# Fitting an antibody to a bacterial thioesterase

A phenylalanine sits beside a proline and an aspartate in a loop of our target, a bacterial hotdog fold thioesterase, offering an aromatic ring in a site rich in charge.

Target sequence: MIWFHKSVQVNDIQPLGKNTIGELIGLEFTEIGPDFLKGRMPVDHRTHQPYGLLHGGASCVLAETLGSVASALVIDQSKFICVGLEINANHIRGVREGFVTGTATPIHIGASTHVWDIRIQDERDKLVCISRLTVAILPKK

Starting antibody Fv: VH: QVQLVQSGAEVKKPGASVKVSCKAFGYTFTTYTIHWVRQAPGQGLEWVGWIYIISGSTNYAQKFQGRVTMTRDTSISTAYMELSRLRSDDTAVYYCARPRVSSGALDIWGQGTMVTVSS VL: DIQMTQSPSSVSASVGDRVTIACRASESIRDFLNWYQQRPGKAPQLLIYAADRLESGVPSRFSGSGSGTDFTLTINSLQPEDFATYYCQQAVYGHVTFGGGTKLEIK

This is the structural model for those sequences.
């Protein structure tokens, strides 16, 4: 288990979406595993690009949110904060409706940086987007 | 074709251990969890636990904590469940299954392995 | 752990009947409720996922509904091949819980 608190549950982190871009687009966290975090977002008018496919930028919001929250769960938040540093994404498959689900898994958990792999899949588990997020870990002032 | 193929039936005496295998075909084994579910004769489905394949991290139902061990060998795409200190009420068909990422729905099931513990 | 209460435990019905099966969770599971059909001697098969989504190849006479704590599986116009046991299942919070099952017997 990579999390700072061993007993963390998905309902403990749902409030993090309140008054954020995640709330506006319907993003919700769905599962905390021992070394992964999942969340989903709808594919509808909130996340569509002009031709009715999932917007690649919406996938980036999901990936950024999952990796950043995963980093926050790993660190001692009494001593450190985390901030997104770099994100990249490849958009593999279009989606018109339903939900997409992202899974953040660690590539590197270092003292000053975390690197996350985020795979976003449709309701049939087909790959929609693959993303990497680098998170900087900074001392809390 | 995506499938899970399990080892053959086992007959054991009380107090022994059993290890059931589940070999995966047709998908990237390391990106999923594998669940184990059992069913005693004439009874319902009972979740035993899961293993996250890439890390080997496990989560067991409380009832089995201390008696079950789930492992995997990624070189042969195979998951294992070992149950120790067997009792007659461990007699069941044991299934492995793969959950769908989005819903947690178990969309691929192994054929089942009958484990009989003679009293 | 989340308890799943499934009712009734058995149903006898005729071909052509409408049958409903209920599943109740001890706390909200949103739409993370799945339904399985199990024929005698076979592994369970996924029927409905995410409360109301039909799995590929499942006849349209099957439907699911509900969210939160109360869920229903409905079979419209029961067919002879629908004789089976049905299970609900939740998969939220890292633990899996099945309902006790509903055995559907055709008169």
């Amino acid at each position: 288990m990579i999390w700072f608190h061993k007993s963390v549950q998905v309902n403990d982190i749902q409030p993090l979406g309140k008054n954020t871009i995640g709330e506006l687009i319907g993003l919700e966290f769905t599962e905390i595993g021992p070394d992964f975090l999942k969340g989903r977002m709808p594919v509808d008018h909130r996340t569509h690009q002009p031709y009715g496919l999932l917007h690649g930028g919406a996938s980036c919001v999901l990936a950024e949110t999952l990796g950043s929250v995963a980093s926050a769960l790993v660190i001692d938040q009494s001593k450190f904060i985390c901030v997104g540093l770099e994100i990249n994404a490849n958009h593999i498959r279009g989606v018109r409706e339903g939900f997409v689900t992202g899974t953040a898994t660690p590539i590197h958990i270092g003292a000053s940086t975390h690197v996350w792999d985020i795979r976003i899949q449709d309701e049939r588990d087909k790959l929609v987007c693959i993303s990497r997020l680098t998170v900087a870990i900074l001392p809390k002032k | 074709q995506v499938q899970l193929v399990q080892s053959g039936a086992e007959v054991k005496k009380p107090g022994a251990s059993v290890k059931v295998s589940c070999k995966a075909f047709g998908y990237t084994f390391t990106t999923y969890t594998i669940h184990w579910v059992r069913q005693a004769p004439g009874q319902g489905l009972e979740w035993v636990g899961w293993i996250y394949i890439i890390s080997g991290s496990t989560n067991y139902a409380q009832k089995f904590q201390g008696r079950v061990t789930m492992t995997r060998d990624t070189s042969i795409s195979t998951a294992y469940m070992e149950l120790s200190r067997l009792r007659s009420d461990d007699t069941a068909v044991y299934y492995c299954a793969r959950p769908r990422v989005s819903s947690g729905a178990l969309d691929i099931w192994g054929q089942g392995t009958m484990v009989t513990v003679s009293s | 752990d989340i308890q799943m209460t499934q009712s009734p435990s058995s149903v006898s019905a005729s071909v052509g009947d409408r049958v409903t099966i209920a599943c109740r969770a001890s706390e909200s599971i949103r739409d993370f409720l799945n339904w399985y059909q199990q024929r005698p001697g076979k592994a369970p098969q996924l029927l409905i996922y995410a409360a109301d989504r039909l799995e590929s190849g499942v006849p349209s006479r099957f439907s699911g509904s509900g969210s939160g704590t109360d869920f229903t599986l409905t079979i419209n116009s029961l067919q002879p091949e629908d004789f089976a046991t049905y299970y609900c299942q939740q998969a939220v919070y890292g633990h899996v819980t099945f309902g006790g099952g509903t055995k559907l017997e055709i008169k």

That residue is F36, and VH Y52 rests against it. Antibody residues carry a VH or VL label, target residues carry none, and numbering is sequential along each chain. All structures and binding effects here are computed, not measured. Each variant is built on and compared with the reference, the best design so far.

## 1. VL R30Y + VL S56Q

Problem: VL R30, in CDR-L1, forms a salt bridge with E28 and hydrogen-bonds to the F29 backbone. VL S56, in CDR-L2, grazes R124. Your call on this pair: keep, cut, or indifferent?

Solution: Cut; predicted binding worsens sharply. No reliable pose emerges. Losing the salt bridge is a plausible cause, but the substitutions are not separated.

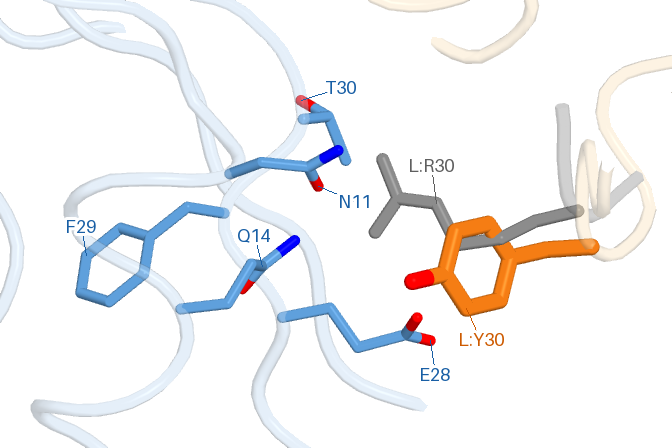
VL R30Y near target E28 and F29, with the old side chain gray, the new one orange and target residues blue. Each close-up shows one of several predicted models, with close polar atoms joined by dashes; the text counts only contacts that most of the models share.

## 2. VH V101T

Problem: VH V101, in CDR-H3, lies against Q121 and D125 and makes backbone hydrogen bonds with K38 and D125. Which way does affinity move with threonine?

Solution: Downward, in the prediction. Threonine hydrogen-bonds to Q121 and still touches K38, but loses the backbone bond to it. The hydroxyl apparently cannot repay that loss and the cost of shedding water.

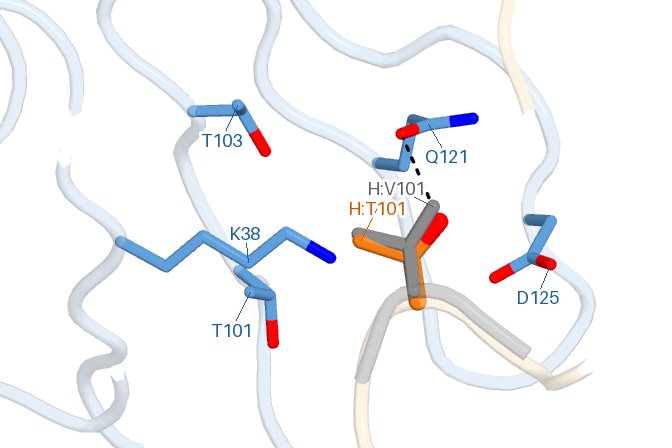
VH V101T with target K38, Q121 and D125.

## 3. VH S102I

Problem: VH S102, also in CDR-H3, brushes T101, D122, E123 and D125. Would isoleucine help or hurt?

Solution: Hurt, and badly, by the computation. The complex has no dependable pose; perhaps the space suits only a small side chain.

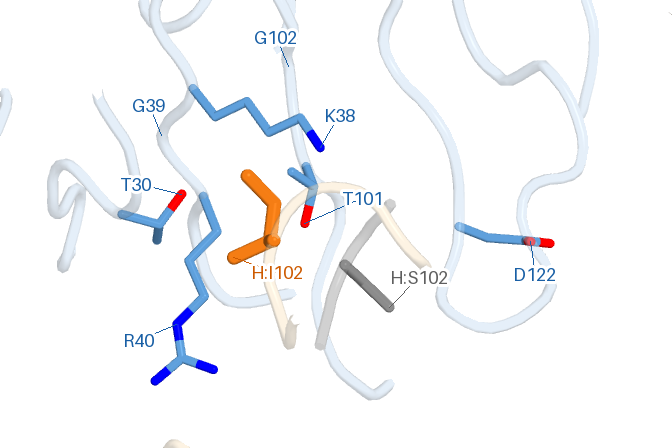
VH S102I laid onto the reference pose, near target K38, T101 and D122.

## 4. VL V92Y + VL Y93N

Problem: In CDR-L3, VL V92 hardly reaches T30, while VL Y93 covers V10 and N11 and hydrogen-bonds to N11. Suppose both substitutions are present. Is this a poorer binder?

Solution: No, it is predicted to be better, and becomes the reference. VL Y92 takes over contact with V10 and the N11 bond, while VL N93 also touches V10. The ring may sit better one position earlier, though the credit belongs to the pair.

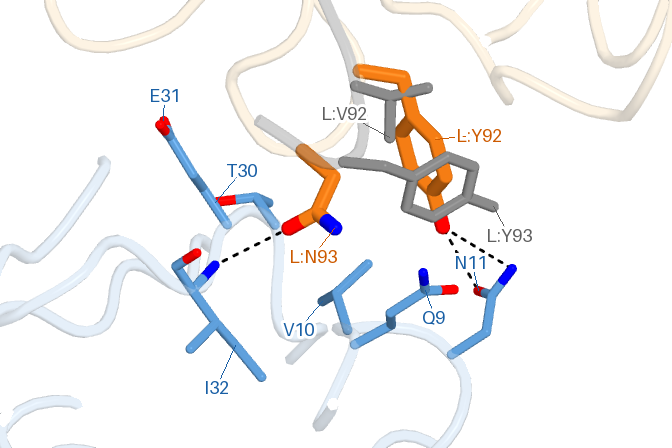
VL V92Y + VL Y93N beside target V10, N11 and T30.

## 5. VL N93W

Problem: VL N93 rests on V10. Is tryptophan tolerated without loss of affinity?

Solution: No, much of the predicted affinity is lost. Tryptophan lies on Q9 instead, and VH V101 loses its backbone bond with K38. The bulky ring may shift the whole antibody.

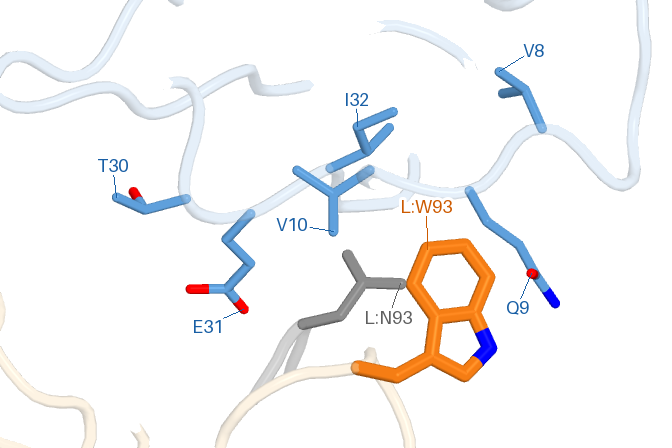
VL N93W with target Q9 and V10.

## 6. VL Y92S

Problem: VL Y92 meets V10 and hydrogen-bonds to N11. Serine here: keep, cut, or indifferent?

Solution: Cut; modelled binding is far worse. Serine makes no lasting contact, and new VH contacts with F36, T105 and D35 do not compensate. Tyrosine's ring probably supplies both nonpolar surface and the reach to this helix.

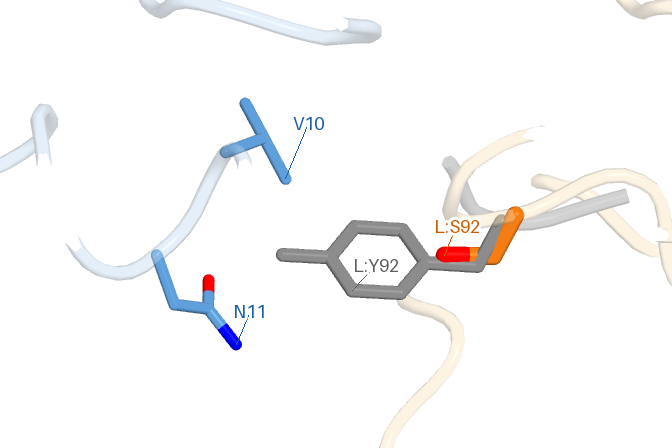
VL Y92S with target V10 and N11.

## 7. VH T33R

Problem: VH T33, in CDR-H1, has no stable partner on the target. Which direction does affinity move with arginine?

Solution: Upward, as computed, giving a new reference. Arginine forms a salt bridge with E31, which seems to outweigh having positive K38 nearby. Elsewhere, VH S57 gains a hydrogen bond to D35 and VH R100 meets D125, while VH Y52 leaves D35.

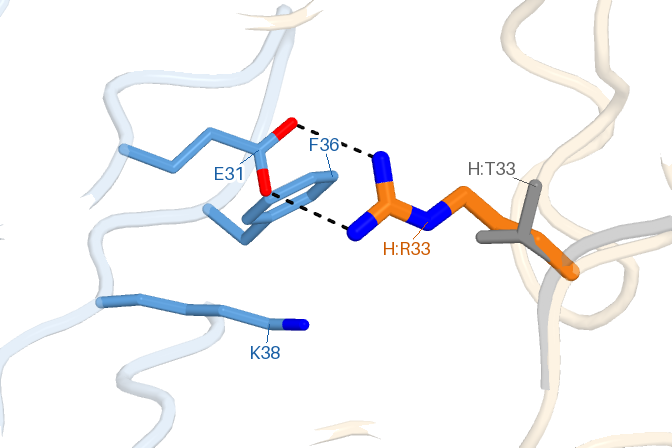
VH T33R among target E31, F36 and K38.

## 8. VL R30N

Problem: VL R30 pairs with E28. Would asparagine help or hurt the interaction?

Solution: Hurt, with a large predicted loss and no trustworthy pose. Asparagine lacks arginine's charge and length, so this single substitution suggests that the E28 bridge is an anchor.

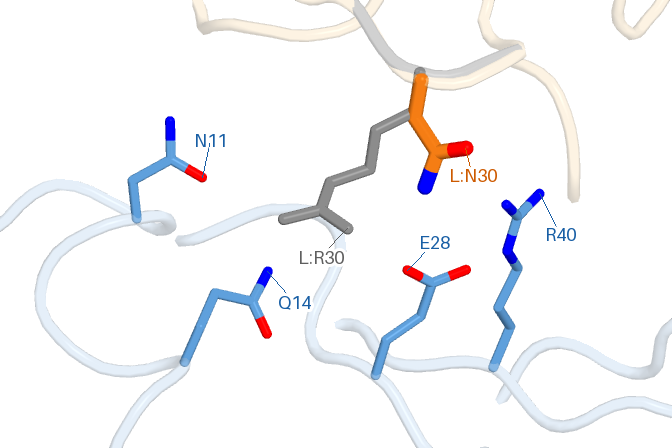
VL R30N laid onto the reference pose, near target N11 and E28.

## 9. VL D52N

Problem: VL D52, in CDR-L2, makes no sustained target contact. Suppose it becomes asparagine. Does binding suffer?

Solution: No, predicted binding improves, and this becomes the reference. Asparagine makes no lasting contact either, so contacts do not explain the gain. Removing a negative charge might ease the approach to the site's many acidic residues.

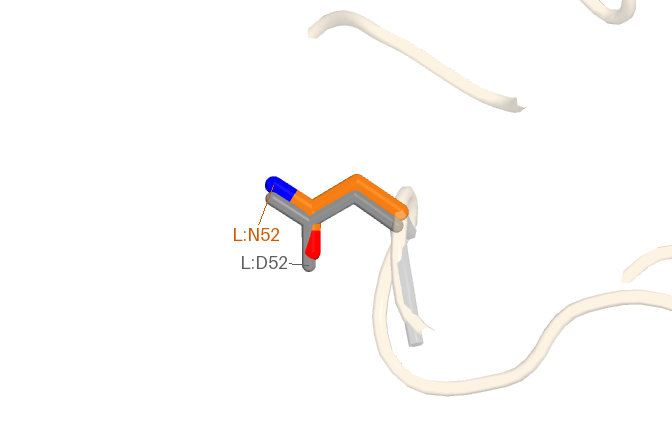
VL D52N, with no target residue close enough to draw.

## 10. VL D31S + VL N93H

Problem: VL D31, in CDR-L1, forms a salt bridge with R40. VL N93 touches V10 and now hydrogen-bonds to Q9 and the I32 backbone. Are these substitutions tolerated?

Solution: No, computed affinity falls steeply. The bridge and both hydrogen bonds vanish, leaving histidine on V10. VL F32 also slips off R40, and VL Y92 off V10. Either substitution, or both, could be responsible.

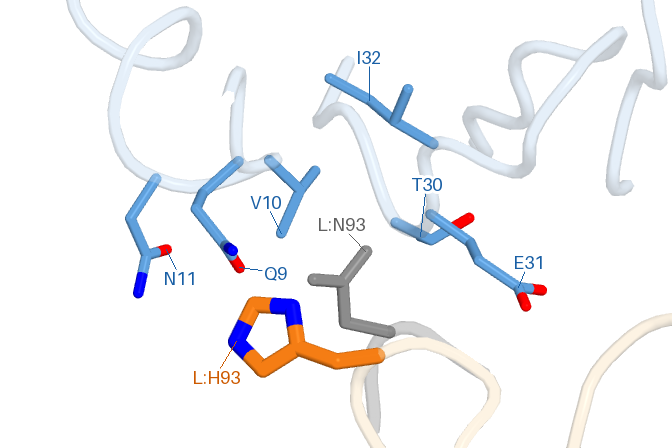
VL N93H with target Q9, V10 and I32.

## 11. VH S102K

Problem: VH S102 lightly touches T101 and the acidic D122, E123 and D125. Your call on lysine: keep, cut, or indifferent?

Solution: Cut; predicted binding is far weaker, with no convincing pose. Complementary charge looks attractive, but the isoleucine and lysine results together suggest that size matters more here.

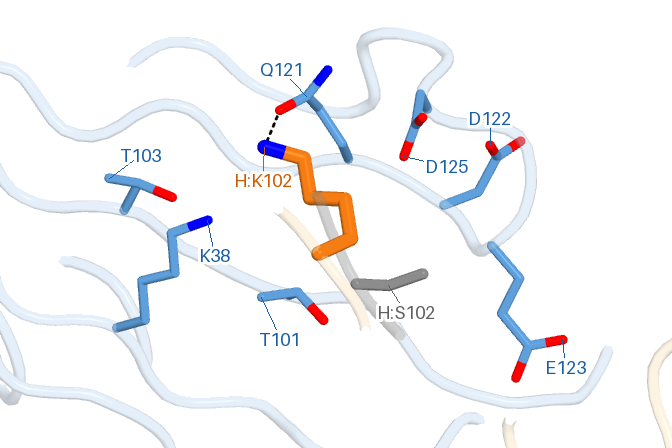
VH S102K near target T101, D122, E123 and D125.

## 12. VH R33E + VL R30S

Problem: VH R33 bridges to E31 and leans on F36, close to K38. VL R30 bridges to E28 and hydrogen-bonds to N11. Where does affinity go when both change?

Solution: Far downward, in the model. Glutamate faces the like-charged E31, serine only skims E28 and R40, and VH V101 loses its bond with K38. Losing both salt bridges probably drives the decline, in unknown shares.

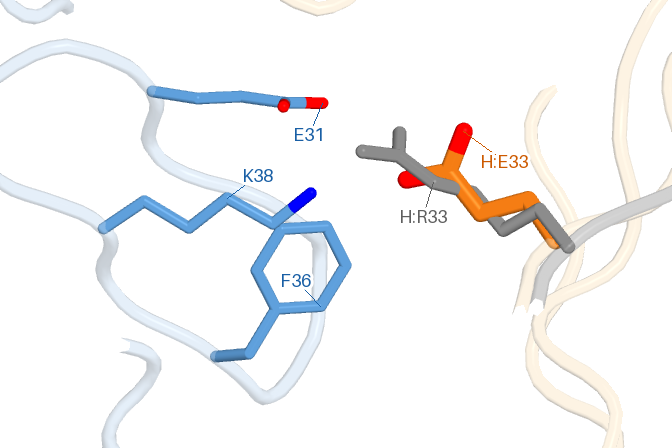
VH R33E among target E31, F36 and K38.

## 13. VH Y32W + VL Y92R

Problem: VH Y32, in CDR-H1, lies against D125 and hydrogen-bonds to it. VL Y92 covers V10 and N11, bonding to the latter. Would replacing both help or hurt?

Solution: Hurt, by a wide predicted margin. Tryptophan keeps the packing but loses the hydrogen bond; arginine does the reverse. Each tyrosine may be valuable for doing both jobs, although neither substitution is tested alone.

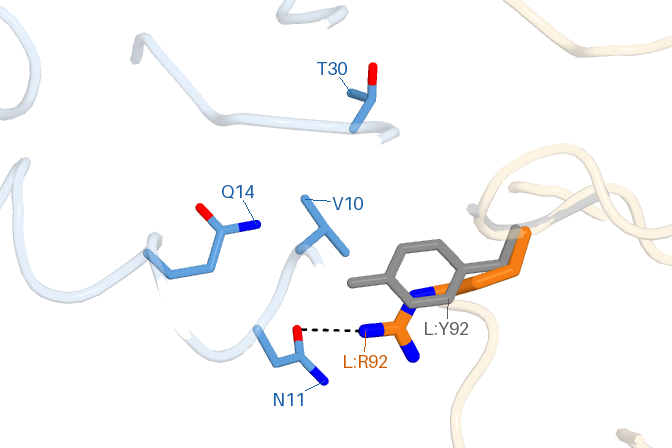
VL Y92R beside target V10, N11 and Q14.

## 14. VL S56D

Problem: VL S56 only just reaches R124. Suppose aspartate stands there. Is the antibody a poorer binder?

Solution: No, it is predicted to be about as good, and the reference stays. Aspartate forms a salt bridge with R124, which also gains a hydrogen bond with VL Y49. At the rim of an interface, competition from water may cancel such gains.

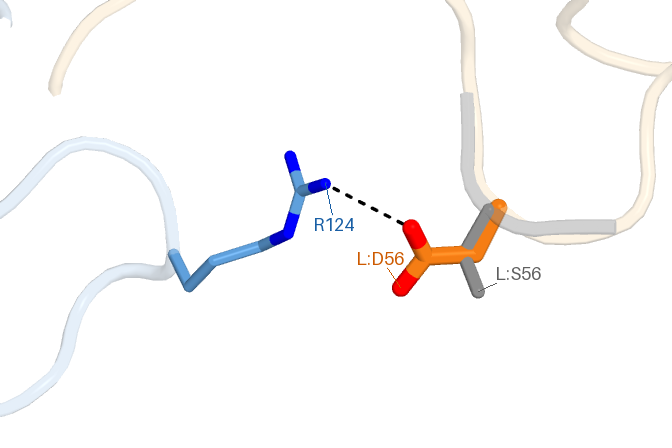
VL S56D with target R124.

## 15. VH S102Y + VL G94I

Problem: VH S102 skirts T101, D122, E123 and D125, while VL G94, in CDR-L3, grazes E31. Is the pair tolerated without loss?

Solution: No, expected affinity drops greatly. Tyrosine meets F99 and E123, and isoleucine meets E31, but VL N93 loses V10 and I32, and VH S57 loses P34. Added bulk at either position may displace established contacts.

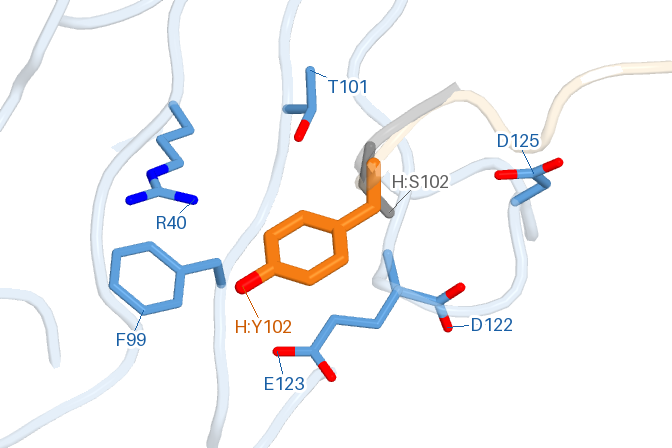
VH S102Y near target F99, T101 and E123.

## What the target wants

The best design carries VH T33R + VL D52N + VL V92Y + VL Y93N. Its interface is confidently modelled, and it is predicted to bind far better than the start.

Final sequence: VH: QVQLVQSGAEVKKPGASVKVSCKAFGYTFTTYRIHWVRQAPGQGLEWVGWIYIISGSTNYAQKFQGRVTMTRDTSISTAYMELSRLRSDDTAVYYCARPRVSSGALDIWGQGTMVTVSS VL: DIQMTQSPSSVSASVGDRVTIACRASESIRDFLNWYQQRPGKAPQLLIYAANRLESGVPSRFSGSGSGTDFTLTINSLQPEDFATYYCQQAYNGHVTFGGGTKLEIK

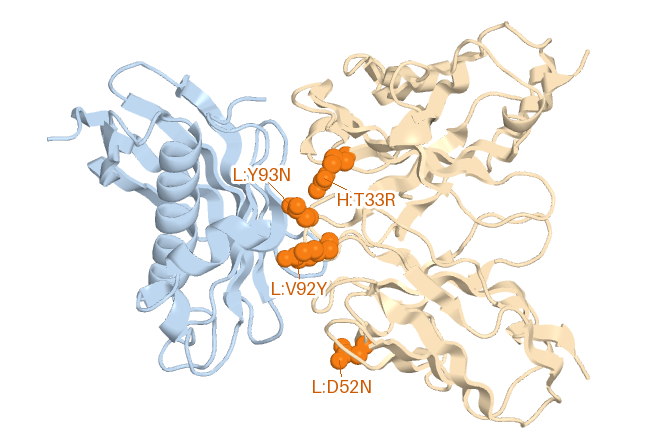
The final complex, with the target pale blue, the antibody pale orange and side chains that differ from the start as orange spheres.

The predictions favor arginine at VL 30 and VH 33, reaching E28 and E31, and tyrosine at VL 92 against V10 and N11, with a compact asparagine at VL 93. In CDR-H3 they prefer nonpolar valine at VH 101 and small serine at VH 102. Away from direct contact, neutral asparagine beats aspartate at VL 52.

VL D31 on R40 and VH Y32 on D125 look worth retaining, though both are changed only in pairs. Aromatic VH W50 and VH Y52 cover F36 and remain untested.

The predictions argue against bulk at VH 102 or VL 93, and against trading established contacts for new ones. Even an added salt bridge, as at R124, need not improve computed binding.